The starting design is a nanobody aimed at an orphan protein from Reinekea, and modelling finds no convincing way to seat it there. Every structure and binding outcome here is computed, with no experiment behind it.

Target: MNRIGLGSLIMTSVILCACASDPVMETADNETSTPQVPSVIFLQYLNQQAPILICNQDPQVACLNMPTSLCQASVQASAERCGPELLKAWPASFAENQANATRYAQEYRNCLLQDWVDEYGLQTARLEACGIQLPPSSESTP

Starting nanobody: QVQLVESGGGLVQPGRSLRLSCAASGYRVSLGLSAWYRQAPGKQRELVASITRRGTLNYADSVKGRFTISRDNGKNTVYLQMNSLKPEDTAVYYCNVNLGQYWGQGTQVTVSS

The predicted pose of the binder on its target:
Amino acid sequence: MNRIGLGSLIMTSVILCACASDPVMETADNETSTPQVPSVIFLQYLNQQAPILICNQDPQVACLNMPTSLCQASVQASAERCGPELLKAWPASFAENQANATRYAQEYRNCLLQDWVDEYGLQTARLEACGIQLPPSSESTP
Amino acid sequence: QVQLVESGGGLVQPGRSLRLSCAASGYRVSLGLSAWYRQAPGKQRELVASITRRGTLNYADSVKGRFTISRDNGKNTVYLQMNSLKPEDTAVYYCNVNLGQYWGQGTQVTVSS
């Protein structure tokens, strides 16, 4: 699978919109050969994978000892709250590479865990006991 | 130490109602997510309903419209109102608080004619 099949379609759409005054498609030597991923598409991918990745395959989350069904339901609920906030902070698209995938997946995970603190009362000491350090919240604190 | 004591279970005929209570001590139920789980013989424990710190409710599809979770912060108690009970609702029901951290010992609900 091309990770997100829509990435290729979006690149095609951009090309179709080109009208030209400058040589429009400047393939500068800085990652233009790397496919671009719209942030909305990456978020949709993360939302689909997060119940498994967070609840079944994340050892730090396993340390919290949440029942699997509670974890999965909580991930889905938190993702609905996190999505709009992440899209506000993320660029409209980004280069499809491992560094970006790791960065935005980590920001997504941090938003879910912070939502558990804010909405579900998860104590930060319990997170720290499992090796989880969340970035400082800029506004809402418990 | 946190203790959760479930009560209100019993044997009832199909179509009847029961109200389960989960009285907490050593933890304020207003501080976090509370949930009811059930486990039927030979089955995995499943989430039935949850209520967040801010009062947002969530239900399993199999009980939606029949069961209602609620919380009384003054009594430090979480409730599960179970209406229109079916034989498939037969299980041990467990209260859980603080996002899975603390569990009660369970109360049996049996729906049988």
């Amino acid at each position: 699978m091309n990770r997100i099949g829509l990435g290729s379609l979006i690149m095609t759409s951009v090309i179709l919109c080109a009208c030209a005054s400058d040589p429009v498609m400047e393939t500068a030597d800085n990652e233009t050969s790397t496919p671009q991923v719209p942030s909305v598409i990456f978020l949709q991918y993360l939302n689909q994978q997060a119940p498994i990745l967070i609840c079944n395959q994340d050892p730090q989350v396993a340390c919290l000892n949440m029942p699997t069904s509670l974890c999965q339901a909580s991930v889905q609920a938190s993702a609905e709250r996190c999505g709009p906030e992440l899209l506000k902070a993320w660029p409209a698209s980004f280069a499809e590479n491992q560094a970006n995938a790791t960065r935005y997946a980590q920001e997504y995970r941090n938003c879910l865990l912070q939502d558990w603190v804010d909405e579900y009362g998860l104590q930060t000491a319990r997170l720290e006991a499992c090796g989880i350090q969340l970035p400082p919240s800029s506004e809402s604190t418990p | 130490q946190v203790q959760l004591v479930e009560s209100g279970g019993g044997l009832v005929q199909p179509g009847r109602s029961l109200r389960l209570s989960c009285a907490a001590s050593g933890y304020r139920v207003s501080l976090g997510l509370s949930a009811w789980y059930r486990q039927a013989p030979g089955k995995q424990r499943e989430l039935v309903a949850s209520i967040t710190r801010r009062g947002t409710l969530n239900y399993a599809d199999s009980v939606k419209g029949r069961f209602t979770i609620s919380r009384d912060n003054g009594k430090n108690t979480v409730y599960l109102q179970m209406n229109s009970l079916k034989p498939e609702d037969t299980a041990v029901y467990y209260c859980n608080v603080n996002l899975g951290q603390y569990w009660g010992q369970g109360t049996q609900v049996t729906v049988s004619s």

Residues are numbered straight along each chain, without an antibody scheme. Each mutant is built on the running best, at first the starting design.

The L33Y change seems to hurt predicted binding. It swaps a CDR1 leucine for a larger aromatic residue, but neither version settles on the target, so there are no contacts to explain the drop. Leucine stays.

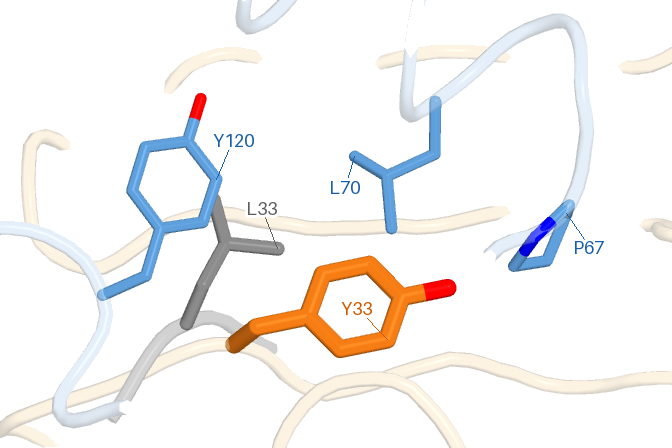
L33Y near target P67, L70 and Y120, with the old side chain gray, the new one orange and target residues blue. Throughout, dashed lines are the polar contacts of just the one model drawn; a bond that most other predictions lack is treated as absent in the text.

For this binder, L31R+T56R helps predicted binding and becomes the running best. A credible pose appears. In CDR1, R31 grazes target Y120 and G121. In CDR2, R56 lies against target R81, despite their shared positive charge. The edits arrive together, so neither can claim the gain alone.

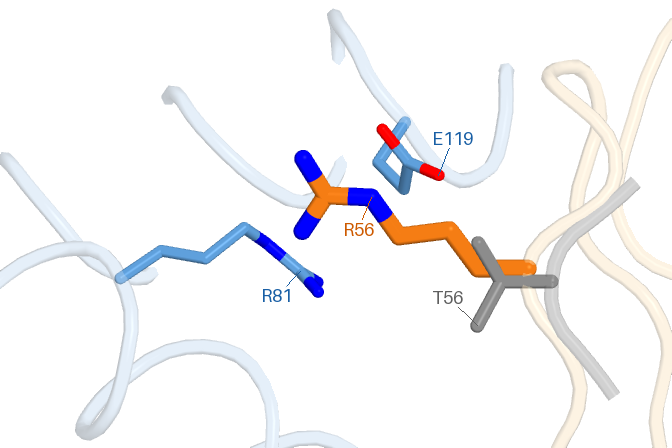
T56R with target R81 and E119.

The binder is altered by R53Y, and its modelled grip loosens. In CDR2, R53 hydrogen-bonds to the backbone of target D118 and pairs backbone to backbone with target E119. With tyrosine the pose becomes unreliable, perhaps because a rigid ring fits poorly where the chains run so close. Arginine stays.

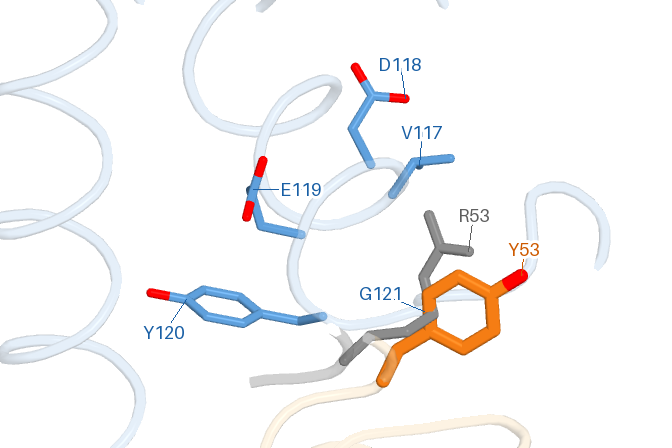
R53Y with target V117 through G121.

Against the running best, the L99F variant wins on predicted affinity by a wide margin and takes over. The CDR3 leucine rests on target M66, Y120 and L122. Phenylalanine keeps those partners and adds G121, probably covering this greasy patch more fully. The binder's framework Y37 also gains a hydrogen bond to target S69. The gain comes despite losing a backbone hydrogen bond to target R126 and the salt bridge from binder R54 to target E119.

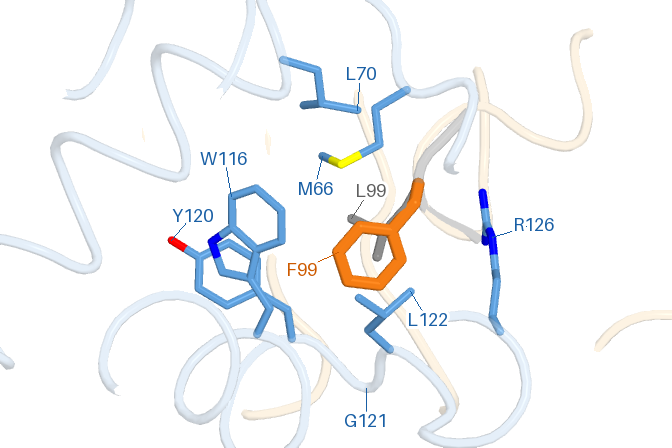
L99F with target M66, Y120, G121 and L122.

Introducing T52S increases predicted affinity, and the edit is kept. Serine, like threonine, hydrogen-bonds to target E119 and nestles against E119 and Y120. What changes is nearby: binder R56 now leans on target Y120 and hydrogen-bonds to it. Dropping a methyl while keeping the hydroxyl may let CDR2 settle more comfortably.

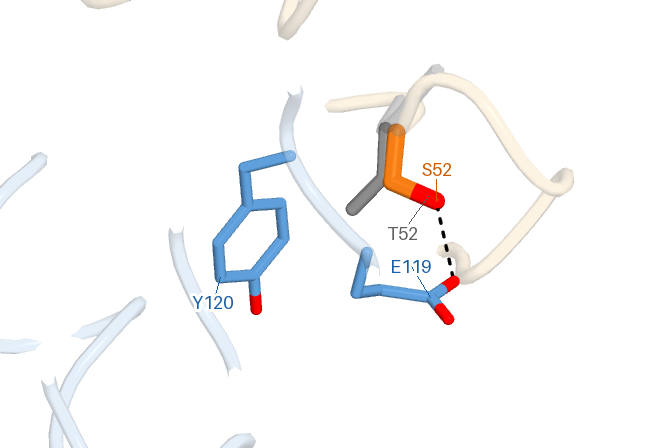
T52S with target E119 and Y120.

With N58D, predicted binding weakens sharply, so asparagine stays. This CDR2 residue only brushes target A73, while aspartate brushes target A77 and Y120, and binder F99 slips off target W116. Such light contacts hardly explain the loss, though a new negative charge may be unwelcome near the target's acidic D115, D118 and E119.

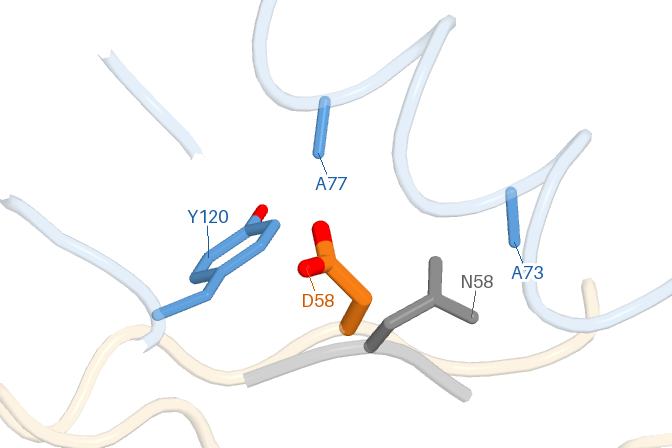
N58D with target A73, A77 and Y120.

The R31I+S52M change seems to hurt badly in the model and is dropped. Binder R31 only skims target Y120, G121 and Q123, whereas S52 hydrogen-bonds to target E119. With both replaced by hydrophobic residues, no dependable pose remains. Methionine's bulk and missing hydroxyl are plausible culprits, but isoleucine may share the blame.

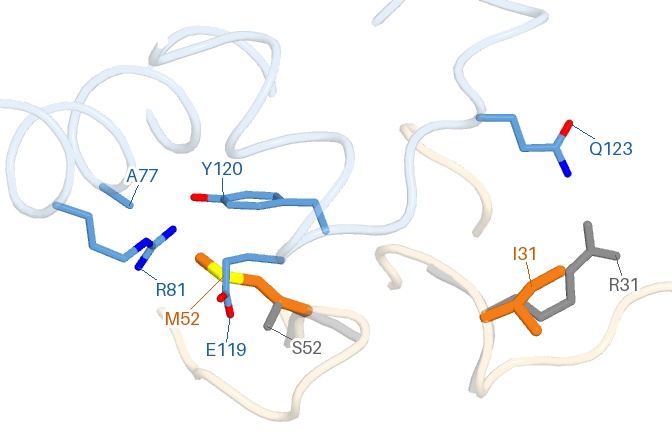
R31I+S52M with target A77, R81, E119, Y120 and Q123.

For this binder, S52K+R56F strongly hinders predicted binding and is discarded. In the running best, R56 forms a salt bridge with target D115, hydrogen-bonds to target Y120 and lies along A77, E119 and Y120. Phenylalanine can supply neither charge nor side-chain hydrogen bonds, and lysine is far longer than the serine beside target E119. Either could explain why the model no longer settles on a pose.

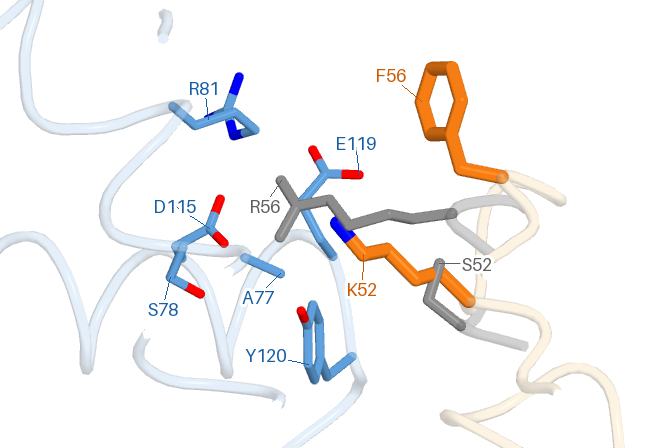
S52K+R56F with target R81, D115, E119 and Y120.

The binder is altered by R53G, and its modelled grip stays about the same. Glycine gives up the hydrogen bonds to target D118 and E119 and just grazes E119 and Y120, while binder S52 picks up a bond to the E119 backbone. The arginine side chain thus looks dispensable, suggesting that tyrosine's trouble lies in the ring it adds. The running best keeps R53.

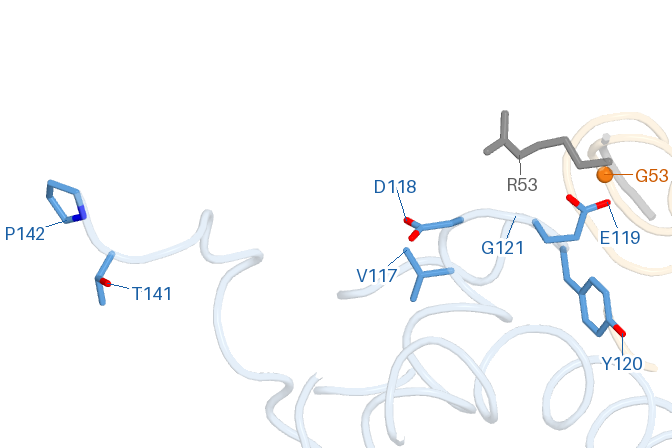
R53G with target V117 through G121.

Against the running best, the G55K variant roughly ties on predicted affinity and is not adopted. Either residue at this CDR2 position makes only glancing contact with target E119, and lysine forms no salt bridge. Binder N98 gains a hydrogen bond to target Q123, to no apparent benefit.

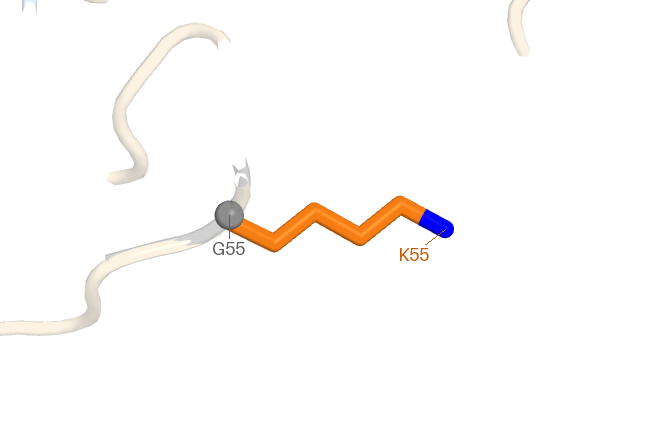
G55K, with no target residue close enough to be drawn.

Introducing R56S+G100Q greatly decreases predicted affinity, and the pair is dropped. Serine hydrogen-bonds to target R81 but loses arginine's hold on target D115, E119 and Y120. In CDR3, glutamine presses on target M66, where glycine only skirts target P67 and L70. Binder Y37 also loses its hydrogen bonds to target S69 and L70. Both the shortened CDR2 side chain and added CDR3 bulk could contribute.

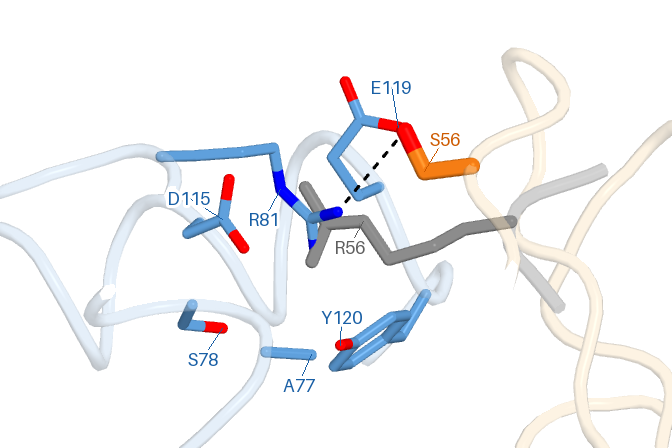
R56S with target R81, D115, E119 and Y120.

With L33V+R54F, predicted binding improves, giving a new running best. Valine keeps leucine's backbone hydrogen bond and packing with target Y120 but withdraws from target L70, which binder A35 now meets. In CDR2, phenylalanine trades arginine's contacts with target D118 for packing on E119 alone. Binder Y37 reaches target P67, and R56 gains a hydrogen bond to target S78. The surfaces may be nesting more closely, though neither edit is tested alone.

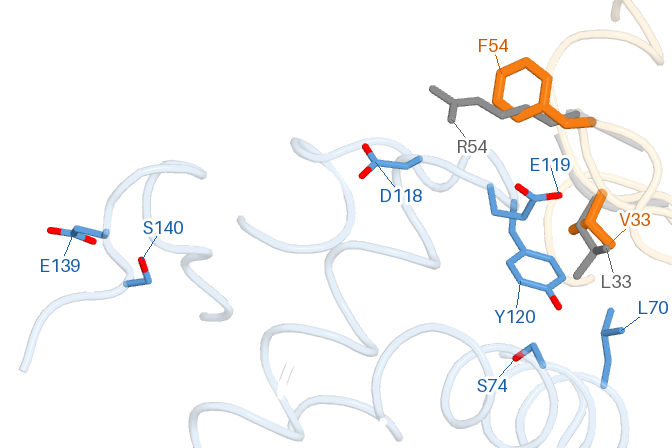
L33V+R54F with target L70, D118, E119 and Y120.

The G32R+F99I change seems to do considerable harm to predicted binding and is set aside. In CDR1, arginine hydrogen-bonds to the backbone of target G121 and lies against G121 and Q123, where glycine hardly makes contact. Isoleucine keeps target M66, Y120 and L122 but misses L70, S74 and W116, which phenylalanine reaches. Binder Y37 loses its hydrogen bonds too. An underfilled hydrophobic patch is a likely cause, although the new arginine could also shift the binder.

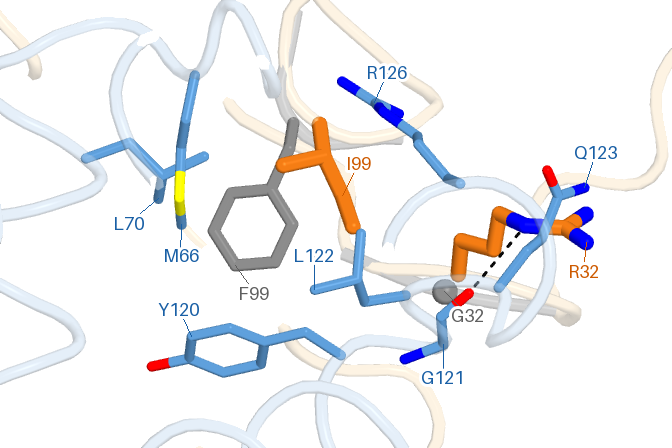
G32R+F99I with target M66, L70, Y120, G121, L122 and Q123.

For this binder, N58M+N98Y severely hinders predicted binding and is not kept. Methionine turns a faint touch on target A73 into packing on A73, S74, A77 and Y120. In CDR3, tyrosine retains the backbone hydrogen bond to target R126 and adds packing and a hydrogen bond with target Q123. Yet binder A35 and Y37 stop packing on target L70, and R56 loses target S78. The larger side chains may gain local contacts by prying other parts of the interface apart.

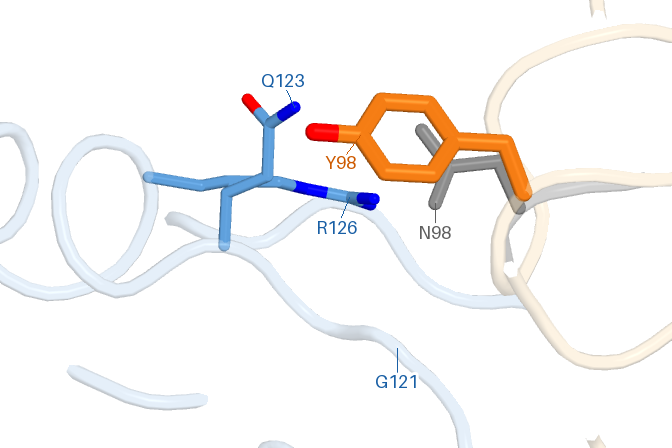
N98Y with target G121, Q123 and R126.

The binder is altered by R56T+F99L, and its modelled grip loosens greatly, so both reversions are rejected. Threonine hydrogen-bonds to target R81 and E119 but loses the D115 salt bridge and the Y120 contacts. Leucine no longer reaches target S74 or W116, and binder A35 and Y37 again stop packing on target L70. This fits the earlier preference for phenylalanine, though threonine's share is unknown.

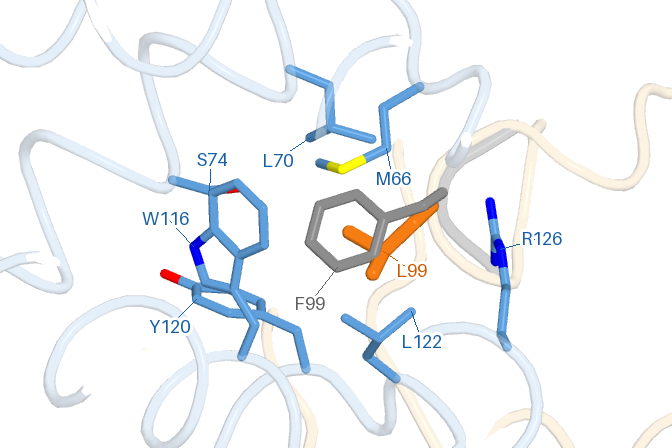
F99L with target M66, L70, S74, W116, Y120 and L122.

The overall best carries L31R+L33V+T52S+R54F+T56R+L99F. It has a confident modelled interface and is predicted to bind far better than the starting design.

Final nanobody: QVQLVESGGGLVQPGRSLRLSCAASGYRVSRGVSAWYRQAPGKQRELVASISRFGRLNYADSVKGRFTISRDNGKNTVYLQMNSLKPEDTAVYYCNVNFGQYWGQGTQVTVSS

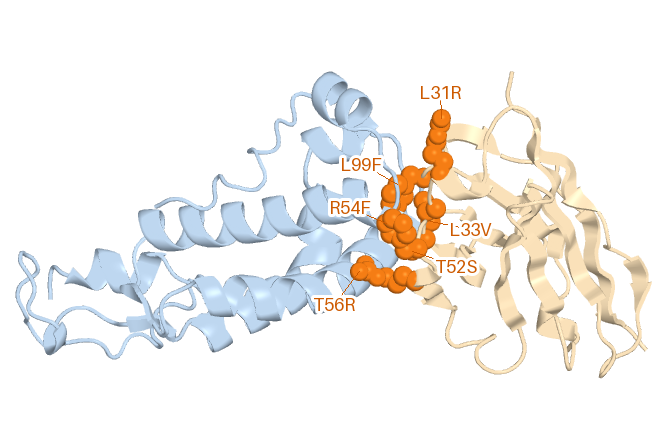
The final complex, with the target pale blue, the binder pale orange and side chains that differ from the start as orange spheres.

The predictions favor a binder that covers the target's hydrophobic patch of M66, L70, W116, Y120 and L122 while bonding to the polar residues around it. The clearest preference is for phenylalanine at binder position 99. In CDR2, they favor a small hydroxyl at 52 for target E119 and, on the evidence of paired edits, a long, positive arginine at 56 for target D115, S78 and Y120. Binder V33 and R53 contribute backbone hydrogen bonds to target Y120 and E119, and F54 rests on E119. Binder A35, Y37, L47 and W103 together cover target P67, S69 and L70.

Binder position 53 tolerates glycine and 55 tolerates lysine. The predictions disfavor tyrosine at 33 or 53, aspartate at 58, and combinations that enlarge 52, replace R56 or shrink F99. They also argue against added bulk that wins local contacts while the binder loses its seat on target L70.